# Nanobody design against a Thermoplasmatota response regulatory domain

The target, a response regulatory domain-containing protein from Candidatus Thermoplasmatota: MDKRIMVVDDDPDILIAIRKIFEIEGFEVFTVDSGMDCIKELERGFKGIILMDIMMPFMDGWDTIEEILKRGLNKNVVISIITANGSPDNEKMKGLQSLIFDYIIKPFDIDQLISNVKDMIAM

The starting nanobody: EVQLVESGGGLVQPGGSLRLSCAASGVTSSNNIMGWFRQAPGKGREFVATHFGGRYSSRTNYADSVKGRFTISRDNAGNSVYLQMNSLRAEDTAVYYCLFLAIDTSYGLRAYEYWGQGTQVTVSS

This is the structural model for those sequences.
């Protein structure tokens, strides 16, 4: 898979930091601050890795993943979820589990973050 | 506050070798990426090599133009990074800048860039 990553998170500090980290790792980095902008990039032809924050206003990360599936936009992407909770016991998630490569727990472990992205590229 | 001291630049003949060093002080966490960028006259700053030293893993990355000739390494404490430059060519002539990317996970995720003042490498007959 090409070294291309989209980060979907409403926290501008996270977007800036991920860009800095992964640009020097050789990635083409896309940052969006909403689920709707994520959908727009997918409709424009984005292919690659998505790091999807759950807690976003208006359209949370689960709503966004659900919409990706509904529109058939999930075929050229690998998605990992960013969450503050290590125990996602959510009925919505049960219907979406097969779409999720892995879970990245805040606060970030940088070793884990980079390792997860490397594993996603290898898909 | 991270401060960077670069050394090891100089004049060398084509085919020669140099070893650049960058020592970081003021480091308060182990989460960082260190590396080297270079800037030739009239050009933008370009990536050369990076080293990430994580708690459980480490990674190096190289620009295609230097693979097989340059090697990045870090000391055991992780506060100094080195660039061994072998088989130097005229096109390697540039000011080489040390990068320290400090990664802070205390408040989500933040990254802070620190740059050295640069060390001149000149490859000439």
């Amino acid at each position: 898979m090409d070294k291309r990553i989209m980060v979907v998170d409403d926290d501008p500090d996270i977007l800036i930091a991920i860009r800095k980290i992964f640009e020097i790792e050789g990635f083409e980095v896309f940052t969006v601050d909403s689920g709707m902008d994520c959908i727009k990039e997918l409709e424009r032809g984005f292919k690659g890795i998505i790091l999807m924050d759950i807690m976003m206003p208006f359209m949370d990360g689960w709503d966004t993943i659900e919409e990706i599936l509904k529109r058939g936009l999930n075929k050229n992407v690998v998605i990992s979820i960013i969450t503050a909770n290590g125990s996602p016991d959510n009925e919505k998630m049960k219907g979406l589990q097969s779409l999720i490569f892995d879970y990245i727990i805040k606060p970030f472990d940088i070793d884990q973050l980079i390792s997860n992205v490397k594993d996603m590229i290898a898909m | 506050e991270v401060q960077l001291v670069e050394s090891g630049g100089g004049l060398v003949q084509p085919g020669g070798s140099l070893r650049l060093s960058c020592a970081a002080s003021g480091v308060t966490s182990s989460n960082n990426i260190m590396g080297w960028f270079r800037q030739a006259p009239g050009k933008g700053r370009e990536f050369v090599a990076t080293h990430f030293g994580g708690r459980y893993s480490s990674r190096t990355n190289y620009a295609d133009s230097v693979k097989g000739r340059f090697t990045i390494s870090r000391d055991n404490a992780g506060n100094s990074v080195y660039l061994q430059m072998n088989s130097l060519r005229a096109e390697d002539t540039a000011v080489y800048y040390c990068l320290f990317l400090a990664i802070d996970t205390s408040y989500g995720l933040r990254a802070y860039e620190y740059w050295g003042q640069g060390t001149q490498v000149t490859v000439s007959s």

The starting binder covered a hydrophobic patch formed by the target's helical Ala17, Ile21, Ile24, Ile110 and Ile114 and loop residue Phe108. Charged target residues, including Asp13, Lys20, Glu25 and Asp111, bordered it.

All structures and binding outcomes here were predicted by computer, not measured. Each trial modified the best design so far, called the incumbent. Numbering is sequential along each chain.

## 1. Positions 52, 55, 110 and 111

The binder received valine in place of Phe52, serine in place of Arg55, glutamine in place of Arg110 and valine in place of Ala111. Of the starting design and this variant, the better predicted binder was the variant, which became the incumbent.

In CDR2, Val52 kept the packing on target Asp111 and Ile114 but not Ile110, while Ser55 preserved a backbone hydrogen bond to Asp111. In CDR3, Gln110 gave up the salt bridge to target Asp13, and Val111 still packed on Ala17 and Lys20 but lost the hydrogen bond to the latter. Binder Asn31 gained hydrogen bonds to target Ile110 and Asp111. This trial alone could not credit any one change.

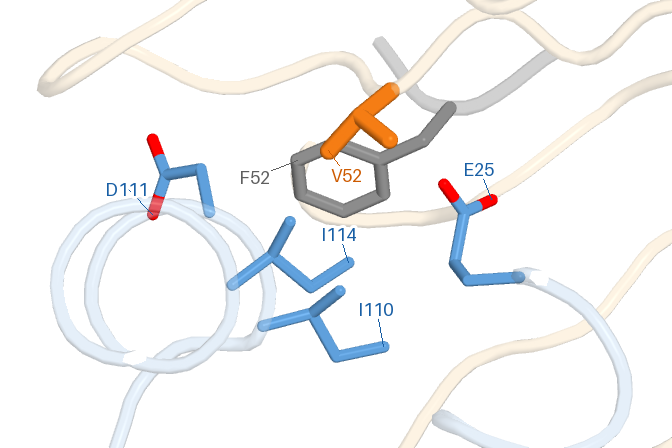
Valine in place of Phe52 near target Ile110, Asp111 and Ile114, with the old side chain gray, the new one orange and target residues blue. Dashes in these pictures mark polar contacts in a single prediction; the description keeps to bonds found in a majority of the models.

## 2. Position 55

Leucine in place of Ser55 in CDR2 weakened predicted binding, and serine stayed. Serine's backbone had hydrogen-bonded to target Asp111, whereas leucine made no stable contact. Arginine had also supported that bond, so this acidic edge may suit polar residues better.

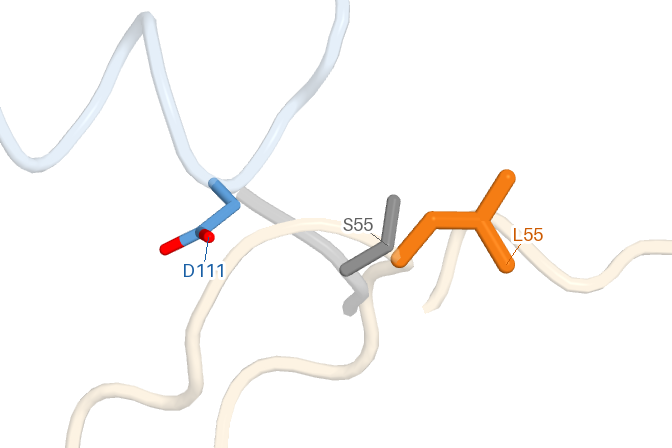
Leucine in place of Ser55, with target Asp111.

## 3. Position 31

Against the target, histidine in place of Asn31 made for a far worse predicted binder and was dropped. This CDR1 asparagine had nestled against target Asp109, Ile110 and Asp111, hydrogen-bonding to the Ile110 backbone and to Asp111. The variant could not be docked reliably; a bulkier ring probably could not reproduce the amide's fit.

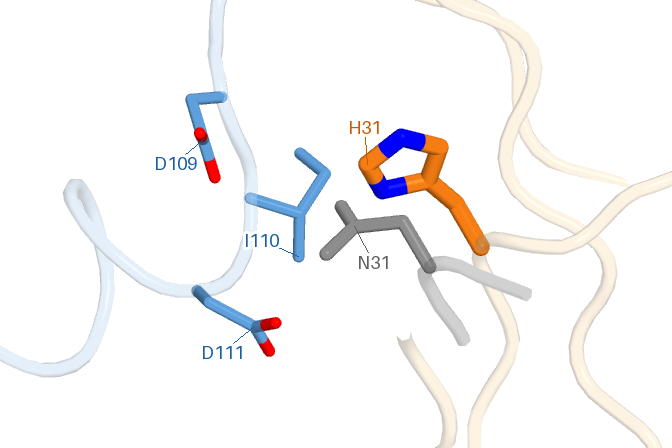
Histidine in place of Asn31, with target Asp109, Ile110 and Asp111.

## 4. Position 99

With glutamate in place of Leu99, the modelled interface became far weaker, so leucine was retained. It had rested on target Ile24 from CDR3, and the variant had no dependable binding mode. Burying a carboxylate against a hydrocarbon surface was a likely cost.

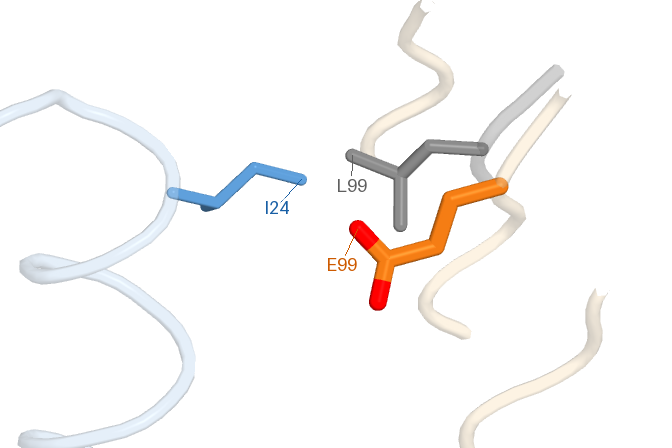
Glutamate in place of Leu99, with target Ile24.

## 5. Position 103

Once phenylalanine was in place of Ile103, predicted affinity was higher, and the change was carried forward. The CDR3 isoleucine had contacted target Phe108 and Ile110. The ring kept Ile110 and traded Phe108 for Ala17 and Ile21, apparently spanning the hydrophobic patch better. Binder Arg59 also gained a salt bridge to target Asp111.

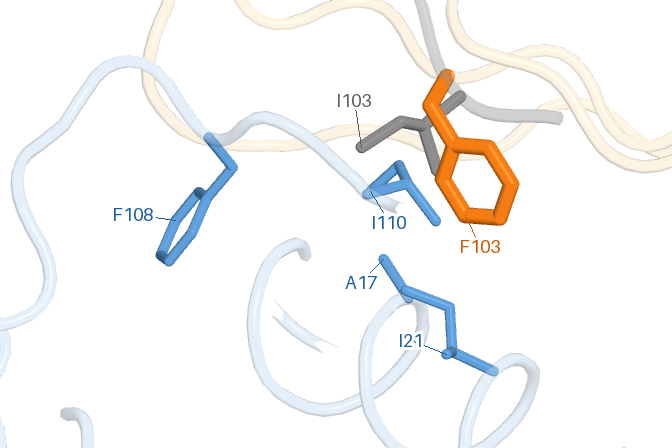
Phenylalanine in place of Ile103, with target Ala17, Ile21, Phe108 and Ile110.

## 6. Positions 31, 103, 108 and 109

The binder received glycine in place of Asn31, glutamate in place of Phe103, leucine in place of Gly108 and proline in place of Leu109. Of the two designs, the incumbent was by far the better predicted binder and was kept.

No convincing complex emerged. The changes removed the binder's Asn31 amide, put charge on the hydrophobic patch, enlarged a glycine that had only grazed the target, and replaced a leucine packed on target Ala17, Phe108 and Ile110. Their effects could not be separated.

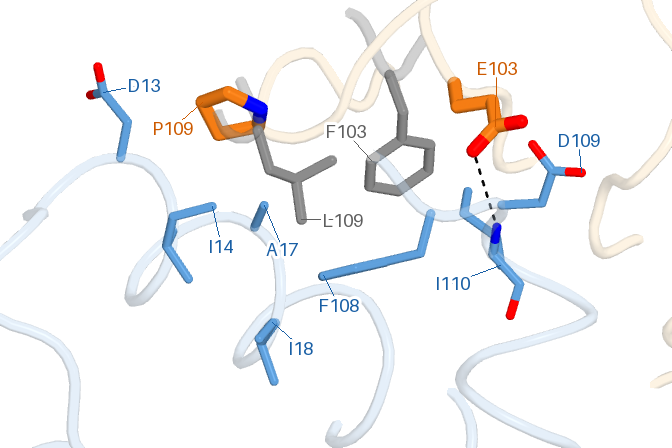
Proline in place of Leu109 and glutamate in place of Phe103, with target residues including Ala17, Phe108 and Ile110.

## 7. Position 103

Tryptophan in place of Phe103 greatly weakened predicted binding and was discarded. It kept phenylalanine's partners, added target Phe108 and Asp109, and hydrogen-bonded to the Phe108 backbone. However, binder Asn31 lost its bond to that backbone, and binder Arg59 its salt bridge to target Asp111. The larger ring may have unsettled the surrounding interface.

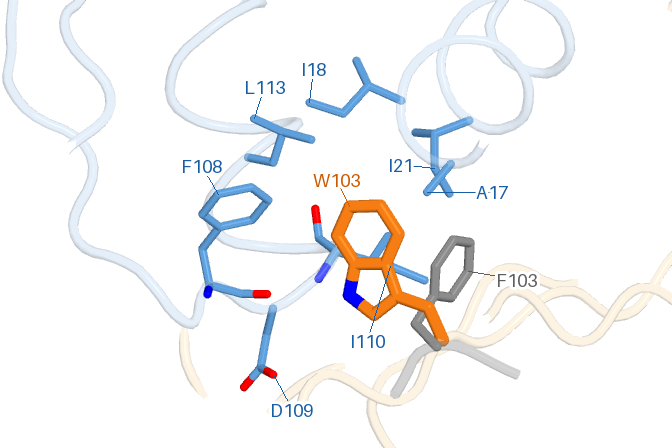
Tryptophan in place of Phe103, with target residues including Ala17, Ile21, Phe108 and Ile110.

## 8. Position 52

Phenylalanine in place of Val52, restoring the original residue, made for a far worse predicted binder, so valine stayed. Packing shifted from target Asp111 and Ile114 to Ile110 and Asp111, and binder Asn31 lost its hydrogen bonds to the target backbone. In this background, a small side chain seemed to leave CDR1 room to seat.

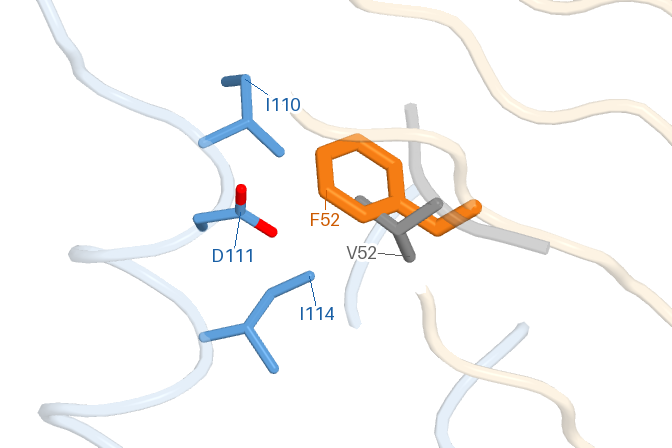
Phenylalanine in place of Val52, with target Ile110, Asp111 and Ile114.

## 9. Position 56

With arginine in place of Tyr56, the modelled interface was neither clearly stronger nor weaker, and the incumbent stood. The CDR2 tyrosine had lain against target Asp111 and Gln112, hydrogen-bonding to the latter. Arginine found no lasting partner, suggesting that those contacts contributed little.

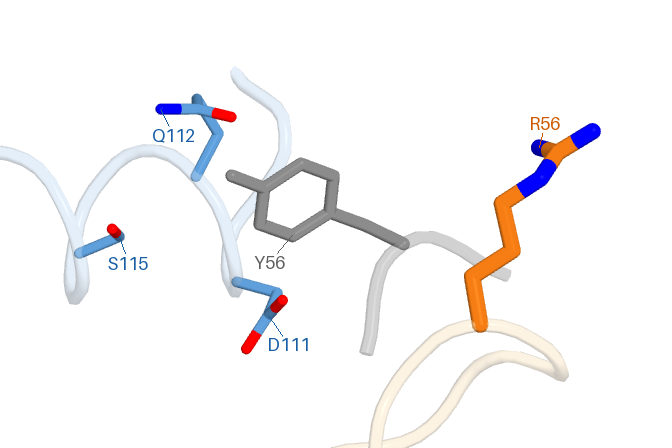
Arginine in place of Tyr56, with target Asp111, Gln112 and Ser115.

## 10. Position 109

Once isoleucine was in place of Leu109, predicted affinity was lower, and leucine was kept. Both touched target Ala17 and Phe108, but isoleucine exchanged Ile110 for Ile14, and binder Thr105 slipped off target Phe108. Branching nearer the backbone probably suited this spot less well.

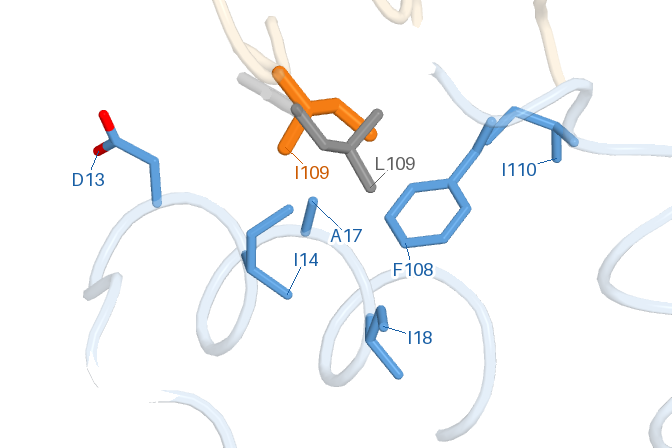
Isoleucine in place of Leu109, with target residues including Ile14, Ala17, Phe108 and Ile110.

## 11. Position 31

Arginine in place of Asn31 gave a variant predicted to bind far less well than the incumbent, which was retained. Asparagine had hydrogen-bonded to the backbone of target Phe108 and Ile110, while the variant had no reliable placement. As with histidine, a larger side chain seemed not to fit, despite the target aspartates nearby.

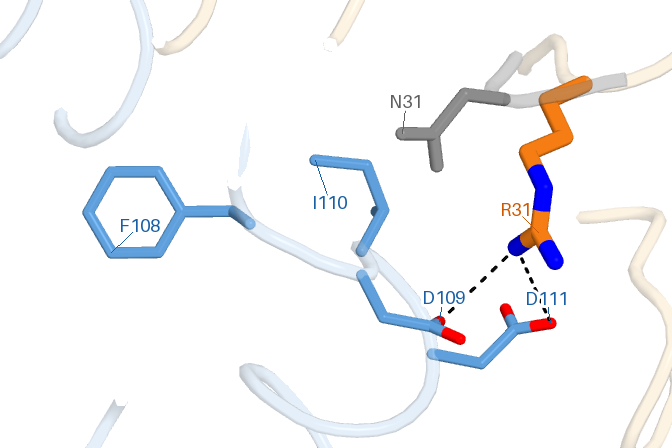
Arginine in place of Asn31, with target Phe108, Asp109, Ile110 and Asp111.

## 12. Position 53

Isoleucine in place of Gly53 strengthened predicted binding, and this variant became the incumbent. Glycine had made no consistent contact, and isoleucine only brushed target Ile110, too little to explain the gain. Elsewhere, binder Val52 reached target Ile110, the Ser55 backbone bonded to target Asp109, and Arg59 bonded to target Ser115. Isoleucine may have helped indirectly by shaping CDR2.

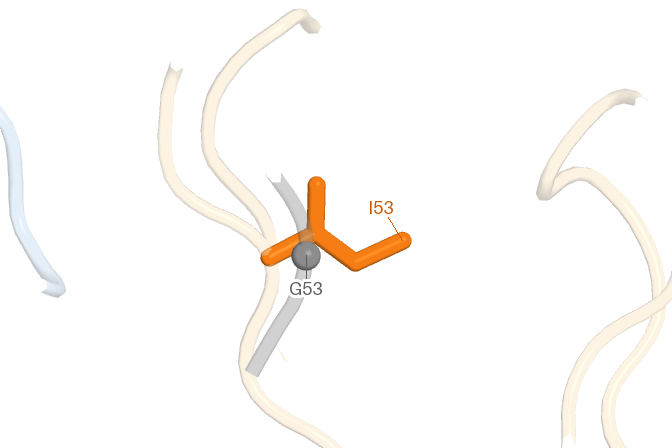
Isoleucine in place of Gly53, with no target residue close enough to be drawn.

## 13. Position 105

Arginine in place of Thr105 made for a worse predicted binder and was not adopted. The CDR3 threonine had packed on target Phe108, whereas arginine hydrogen-bonded to that residue's backbone. A bond from a long, flexible side chain apparently did not repay the lost packing.

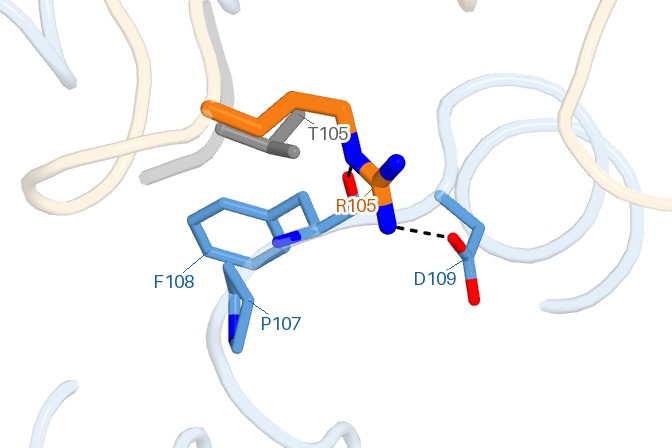
Arginine in place of Thr105, with target Pro107, Phe108 and Asp109.

## 14. Positions 54, 55, 57 and 101

With phenylalanine in place of both Gly54 and Ser57, aspartate in place of Ser55 and valine in place of Leu101, the modelled interface became far weaker. The incumbent stayed.

Binder Ser55 and Ser57 had hydrogen-bonded to target Asp109 and Asp111 respectively, while Gly54 and Leu101 had made only glancing contact. The variant could not be placed with confidence. Bulky rings and a negative charge beside the target's aspartates were plausible causes, but none was tested alone.

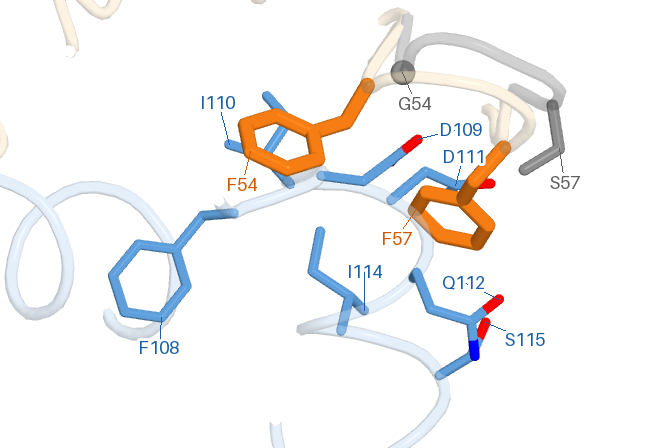
Phenylalanine in place of Ser57 and Gly54, laid onto the earlier design's pose near target residues including Asp109 and Asp111.

## 15. Position 111

Once phenylalanine was in place of Val111, predicted affinity was much lower, and valine remained. The ring kept valine's contacts with target Ile16 and Ala17 and added Lys20, but binder Phe103 came away from target Ala17. The extra bulk may have propped CDR3 off the helix.

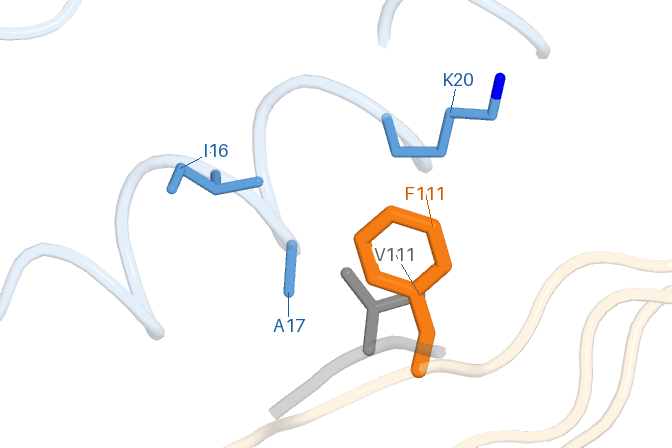
Phenylalanine in place of Val111, with target Ile16, Ala17 and Lys20.

## The resulting design and what the target favored

The best design came from trial 12 and carried Val52, Ile53, Ser55, Phe103, Gln110 and Val111. It was predicted to bind far better than the start, with a confidently modelled interface.

Its sequence: EVQLVESGGGLVQPGGSLRLSCAASGVTSSNNIMGWFRQAPGKGREFVATHVIGSYSSRTNYADSVKGRFTISRDNAGNSVYLQMNSLRAEDTAVYYCLFLAFDTSYGLQVYEYWGQGTQVTVSS

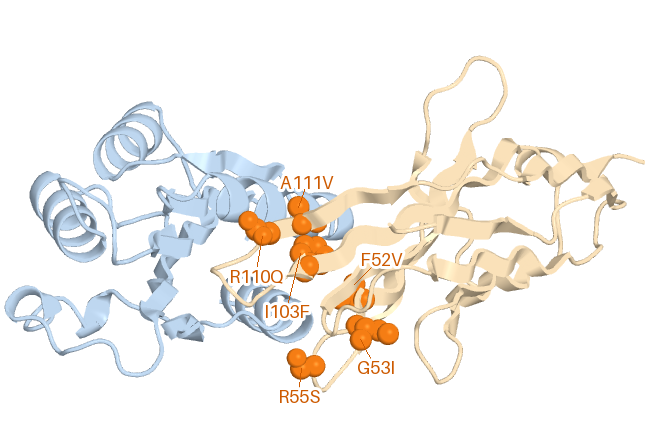
The final complex, with the target pale blue, the binder pale orange and side chains that differ from the start as orange spheres.

The predictions favored closely fitted nonpolar packing from CDR3. Binder Phe103 spanned target Ala17, Ile21 and Ile110, Leu109 and Thr105 covered target Phe108, and compact Val111 lay on target Ile16 and Ala17. Position 99 fared better with leucine than with an acid.

Around target Asp109, Ile110 and Asp111, they favored modest side chains and hydrogen bonds: binder Asn31 against the target backbone, Val52 for packing, and Ser55 at the acidic edge. Binder Ser57 and Arg59 also engaged target Asp111, though neither was tested alone. Isoleucine beat glycine at binder position 53, and position 56 tolerated arginine.

The predictions disfavored larger residues at binder positions 31, 52, 105 and 111, tryptophan at 103, leucine at 55 and isoleucine at 109. Extra contacts from one side chain were a poor trade when its neighbors lost theirs.